Biochemist: The target is a DUF2007 domain-containing protein from Bacillota, possibly just one domain of it: MYYCENCHLICEGLVCPYCGKTPLRAPKDGDFCYLSTMVSPWGEAMQELLKDAGIRCLTRQARSVLYSVAFGQNHAELELFVPWEDLEQAASLQKSLLTSELVEEAPPDSPDEPS

The starting design is a 75-residue minibinder: QPLRLLRAALLPLPGSGEYIYISIYRDPKSNRIITISFVFNDDGRRREYRWVYDEDRDRIYVRINGRWYRNVIIQ

Where do they meet?

Structural biologist: The binder's strands cover a helical patch of the target, where P41, W42, A45 and L49 offer nonpolar surface beside acidic E44, E48 and D52. The binder's sixth strand and the following loop also pair, backbone to backbone, with the target stretch from T99 to E105. All structures and outcomes here are computed predictions, not measurements.

Biochemist: With that design as the baseline, what does Y61A do?

Structural biologist: It is predicted to weaken binding. Y61, on the binder's fifth strand, lies against target E105, A106, P107 and P108. Alanine removes the ring, and the variant has no reliable placement, suggesting that this broad surface helps hold the target's tail.

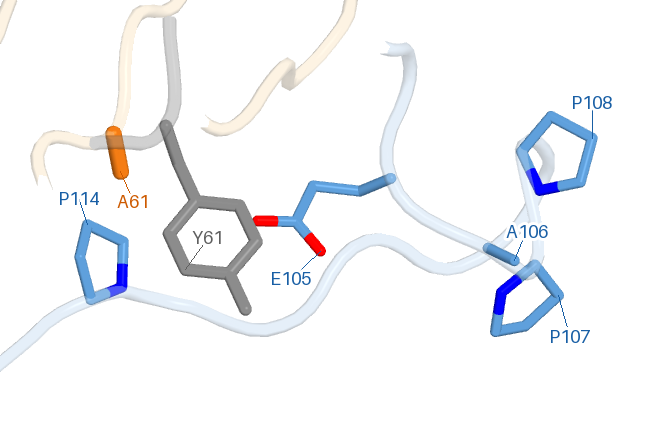
Y61A beside target E105 to P108, with the old side chain gray, the new one orange and target residues blue. Here and below, any dashes link polar atoms that lie close in one sampled model; the text follows the consensus of the predictions, so the two can differ.

Biochemist: What about P12N/Y21M?

Structural biologist: A predicted loss. The binder's first-strand P12 only grazes target S100 and L102, while its second-strand Y21 rests on target A45, E48 and L97. The new complex is too uncertain to show what replaces those contacts, and neither change can be blamed alone.

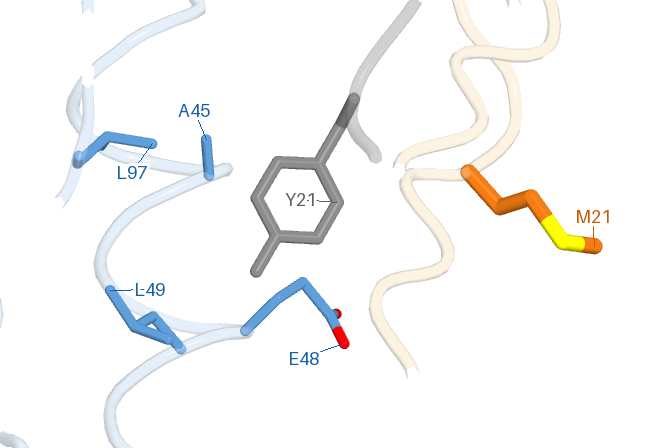
Y21M overlaid on the baseline pose, with target A45, E48, L49 and L97.

Biochemist: And A9K/P14R?

Structural biologist: That makes a poorer predicted binder. Binder A9, in the first strand, and P14, in a loop, just brush target L97 and L102, respectively. Long, charged side chains may sit poorly by those leucines, or the loop may miss proline's stiffness, but there is no dependable structure to check.

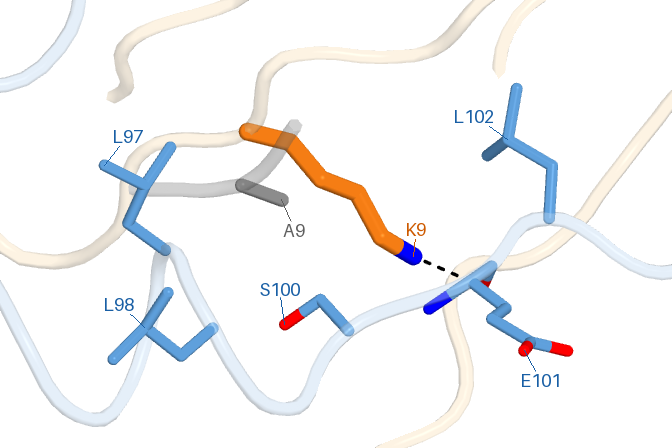
A9K near target L97, L98 and S100.

Biochemist: How does L10W/R57I fare?

Structural biologist: It is predicted to bind more weakly. L10, on the binder's first strand, nestles against target P41, W42 and A45, and binder loop residue R57 touches target P108. Tryptophan could be too bulky for the leucine's place, though the pose is uncertain and the loop change may contribute.

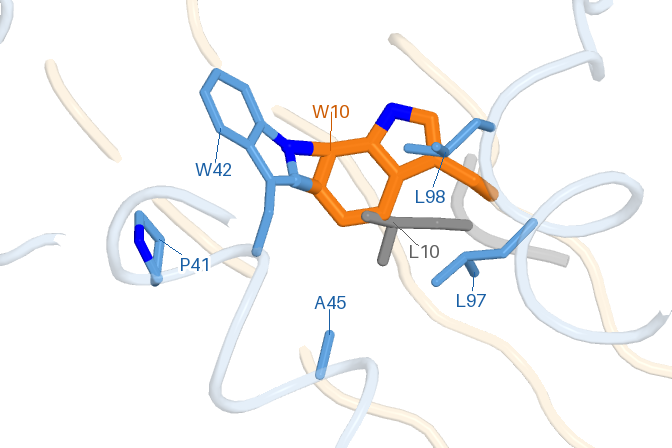
L10W with target P41, W42 and A45.

Biochemist: What happens with F38H/Y69I?

Structural biologist: Predicted binding weakens. The binder's third-strand F38 leans on target E48, and its sixth-strand Y69 spans target L102, V103 and E104. Isoleucine may cover that stretch less well than a flat ring, but the variant cannot be placed with confidence, and the two effects are entangled.

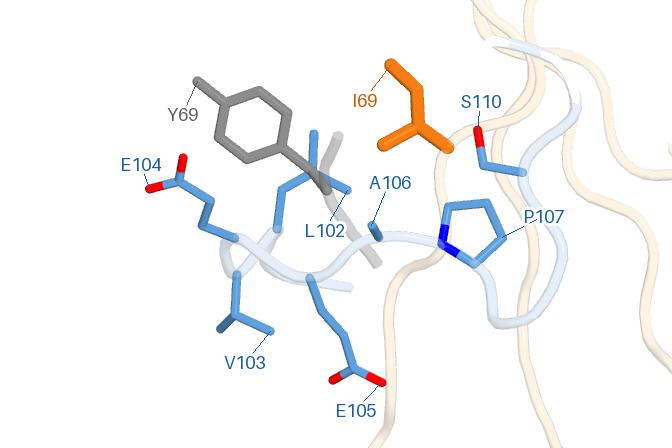
Y69I superimposed on the baseline pose, along target L102, V103 and E104.

Biochemist: And the single change R63Y?

Structural biologist: Predicted binding is about the same. R63, on the binder's fifth strand, touches target D112, whereas tyrosine finds no lasting partner. That contact therefore looks dispensable. The starting design remains the baseline.

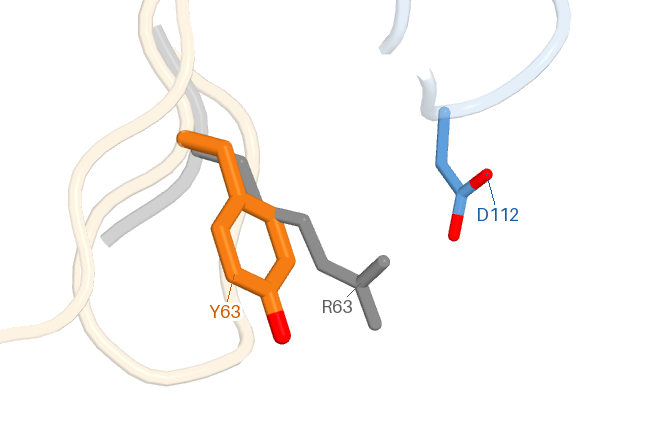
R63Y and target D112.

Biochemist: What does A8I/R67Y give?

Structural biologist: A loss in predicted binding. The binder's small first-strand A8 sits against target L49, and its sixth-strand R67 forms a salt bridge with target E104. Isoleucine might crowd the first site, and tyrosine lacks the charge for the second. Without a trustworthy pose, either explanation remains possible.

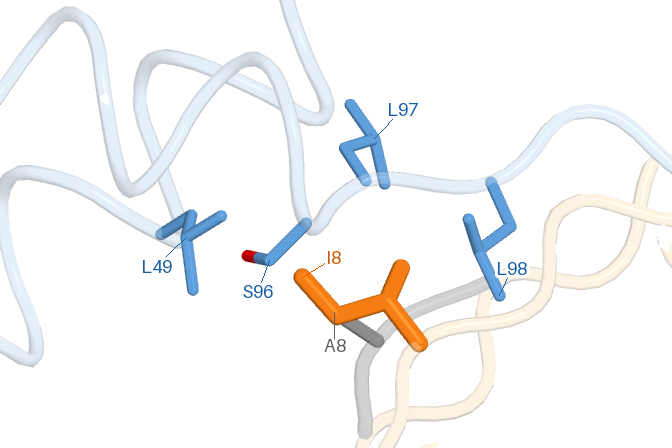
A8I overlaid on the baseline pose, among target L49, S96, L97 and L98.

Biochemist: How about L10N/N71H?

Structural biologist: This pair is predicted to weaken binding. Asparagine puts a polar amide where binder L10 meets the target's nonpolar P41, W42 and A45. Histidine replaces the binder's sixth-strand N71, which hydrogen-bonds to target S100. Either could be costly, and no clear bound arrangement emerges.

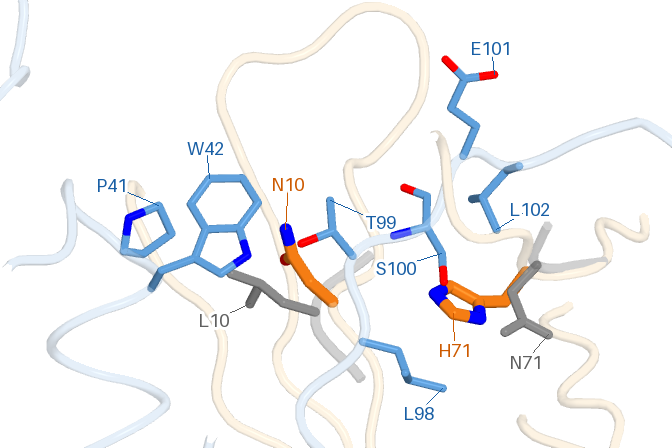
L10N/N71H laid onto the baseline pose, with target P41, W42 and S100.

Biochemist: And L10Y alone?

Structural biologist: It is a poorer predicted binder, with no convincing placement. This step isolates binder position 10. Together with the tryptophan and asparagine variants, it suggests that the target's P41, W42 and A45 prefer a medium-sized, wholly nonpolar side chain.

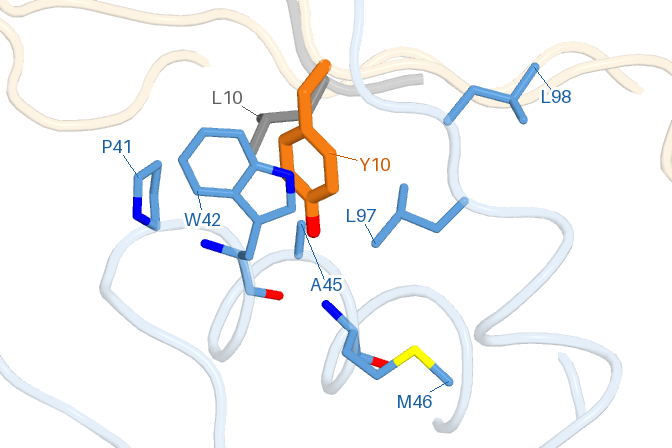
L10Y superimposed on the baseline pose, near target P41, W42, A45 and M46.

Biochemist: What comes of R70V/N71A?

Structural biologist: A predicted loss. On the binder's sixth strand, R70 forms a salt bridge with target E105 and a backbone hydrogen bond with target V103, while N71 bonds to target S100. Valine and alanine could keep backbone pairing but offer no charged or polar side chains. That may be the cost, although the new geometry is unresolved.

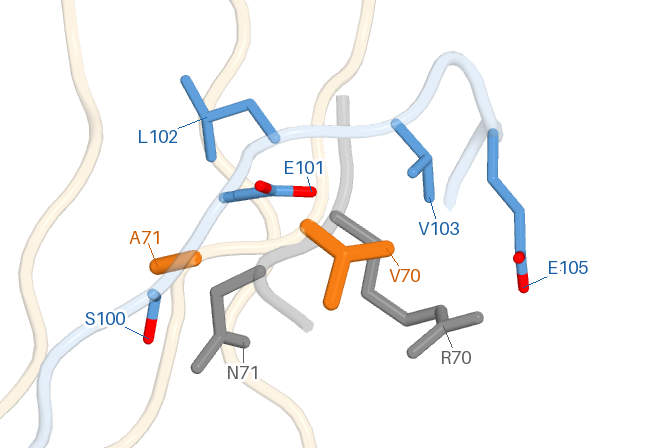
R70V/N71A overlaid on the baseline pose, beside target S100, V103 and E105.

Biochemist: What about F40D/Y69H?

Structural biologist: The variant is predicted to bind more weakly, and its position is uncertain. The binder's third-strand F40 covers target P41, E44 and A45, so aspartate would trade nonpolar packing for a negative charge near a glutamate. Histidine also shrinks the ring lying along target L102 to E104. Both may hurt.

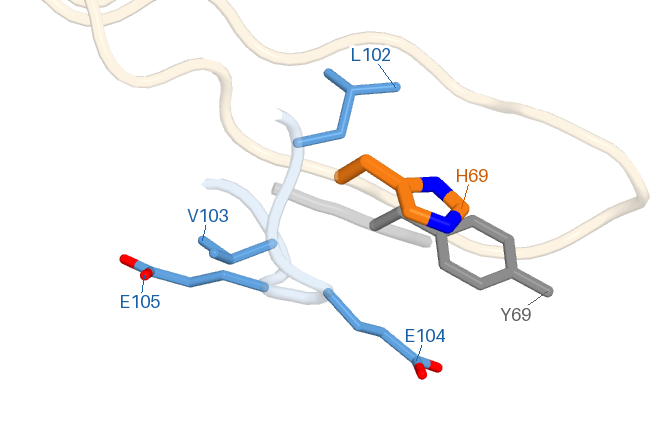
Y69H alongside target L102 to E105.

Biochemist: And F40I?

Structural biologist: Essentially no change in predicted binding. Isoleucine keeps contact with target P41 and E44 but not A45. Elsewhere, binder R70 gains packing against target V103, and binder Y19 loses it against target W42. A nonpolar side chain without a ring seems sufficient here. The baseline is still the starting design.

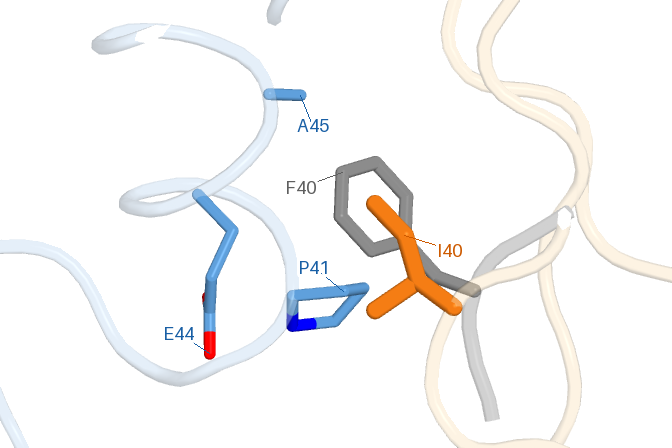
F40I with target P41, E44 and A45.

Biochemist: What does P12R do?

Structural biologist: It is predicted to strengthen binding and becomes the baseline. Where proline only skims the target, binder R12 makes a backbone hydrogen bond with target S100. Binder L10 and R7 gain hydrogen bonds to the backbones of target S100 and S96, respectively, and binder V62 meets target L102. Binder Y25 loses its packing against target D52, and binder R59 its salt bridge with target E105.

Proline lacks a backbone NH and restricts strand geometry, so removing it may help the first strand pair with the target. Yet P12N also removes it, so in that step either Y21M masks the benefit or the replacement's identity matters.

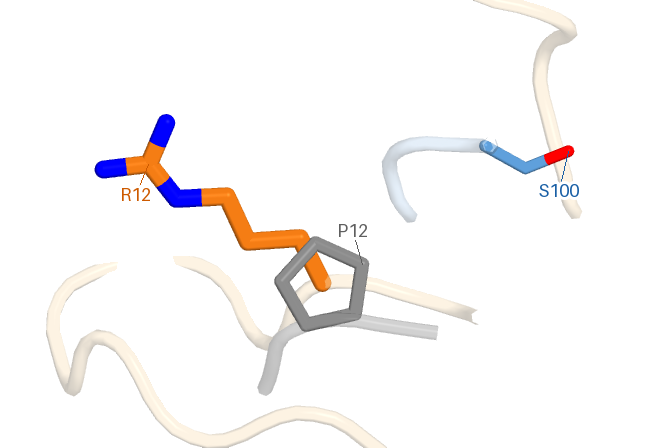
P12R beside target S100.

Biochemist: From there, how does Y19F/N41K fare?

Structural biologist: It is predicted to bind far more weakly. The binder's second-strand Y19 lies against target P41 and W42, while its loop residue N41 has no persistent target contact. The changes remove a hydroxyl and add a positive charge, and no reliable complex results. The contacts do not explain so large a loss.

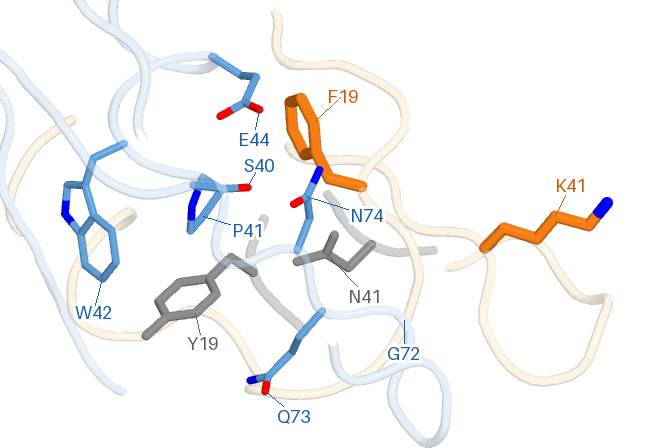
Y19F/N41K laid onto the baseline pose, near target P41, W42, E44 and N74.

Biochemist: And A9H/I36R?

Structural biologist: A predicted gain, and both changes join the baseline. Binder A9 hardly reaches target L97 and L98, but histidine rests on L98 and hydrogen-bonds to target S100. On the binder's third strand, I36 merely brushes target D52, whereas arginine lies against it and forms a salt bridge.

Binder A8 also picks up target L97, and binder Y25 and R59 recover their lost contacts, though the recent ones from binder R7 and V62 lapse. Each new side chain seems to complement a nearby polar group, so neither gets sole credit.

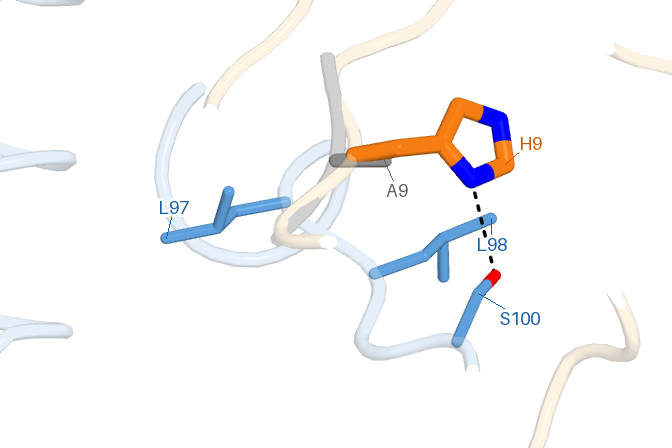
A9H with target L97, L98 and S100.

Biochemist: What happens with L11N/N71E?

Structural biologist: It gives a poorer predicted binder, so the baseline stays. The binder's first-strand L11 contacts target L102. Asparagine keeps that contact and adds packing and a hydrogen bond with target S100. Binder E71 still bonds to S100 and also touches L102, and binder Y61 gains contact with target E105. However, binder H9 and R12 lose their hydrogen bonds to S100. The new groups may compete for that serine, or cover the target's leucine less favorably.

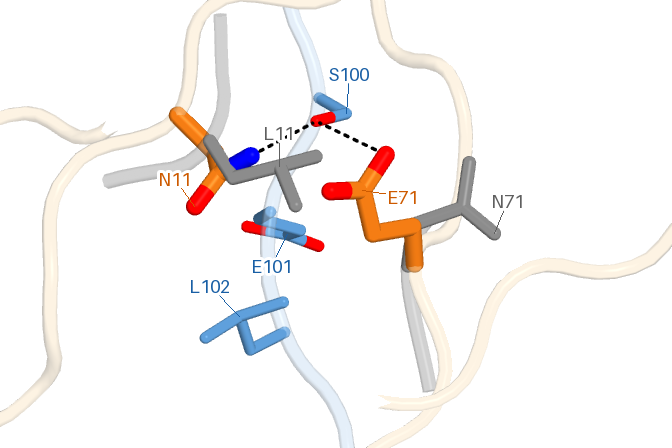
L11N/N71E around target S100, E101 and L102.

Biochemist: And Y21L/F38K?

Structural biologist: That design is predicted to bind more tightly and becomes the baseline. Binder L21 keeps tyrosine's contacts with target A45 and E48 but gives up target L97. Binder F38 has no stable target contact by this stage, whereas lysine lies along target E48 and forms a salt bridge with it.

Binder L5, Y61 and V62 gain packing against target L93, E105 and L102, respectively. Binder R12 loses its backbone bond to target S100, so that bond appears dispensable, and binder Y25 and R36 keep only their polar links to target D52. Charge pairing plausibly helps, perhaps with the smaller leucine making room, but neither change is tested alone.

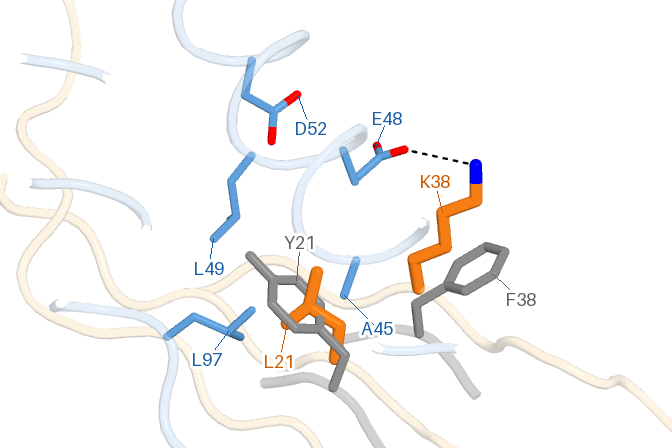
Y21L/F38K with target A45, E48, L49, D52 and L97.

Biochemist: Which design comes out best overall?

Structural biologist: The one carrying A9H/P12R/Y21L/I36R/F38K. It is a far better predicted binder than the start, with a confidently modelled interface. Its sequence is: QPLRLLRAHLLRLPGSGEYILISIYRDPKSNRIITRSKVFNDDGRRREYRWVYDEDRDRIYVRINGRWYRNVIIQ

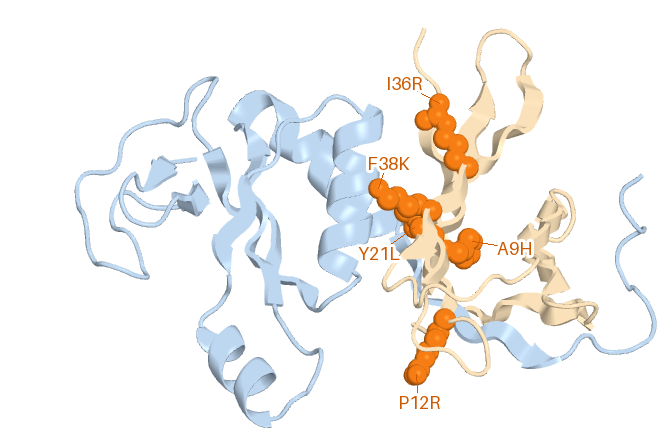
The whole final complex, with the target pale blue, the binder pale orange and side chains that differ from the start as orange spheres.

Biochemist: So what does this target want from a binder?

Structural biologist: The predictions favor backbone pairing supported by nonpolar packing. Binder A8 and L10 pair with target S96, L98 and S100, while binder W68, R70, V72 and I74 pair along target T99 to E105. At binder position 12, arginine is favored over proline.

Against the target's helical patch, the favored binder has leucine at 10, tyrosine at 19, a nonpolar residue at 21, and phenylalanine or isoleucine at 40. Along the target's strand and tail, it keeps L11, Y61 and Y69 for packing, with H9 and N71 hydrogen-bonding to target S100. Positive side chains at binder positions 36, 38 and 67 match target D52, E48 and E104.

The clearest things to avoid are tyrosine at binder position 10 and alanine at 61, since each is a predicted loss alone. Paired changes argue less directly against other bulky or polar residues at 10, an acid at 40, and replacing Y69, N71 or the sixth strand's arginines. Y19F/N41K brings the largest predicted loss, so the predictions favor keeping both of those binder residues until their effects are separated.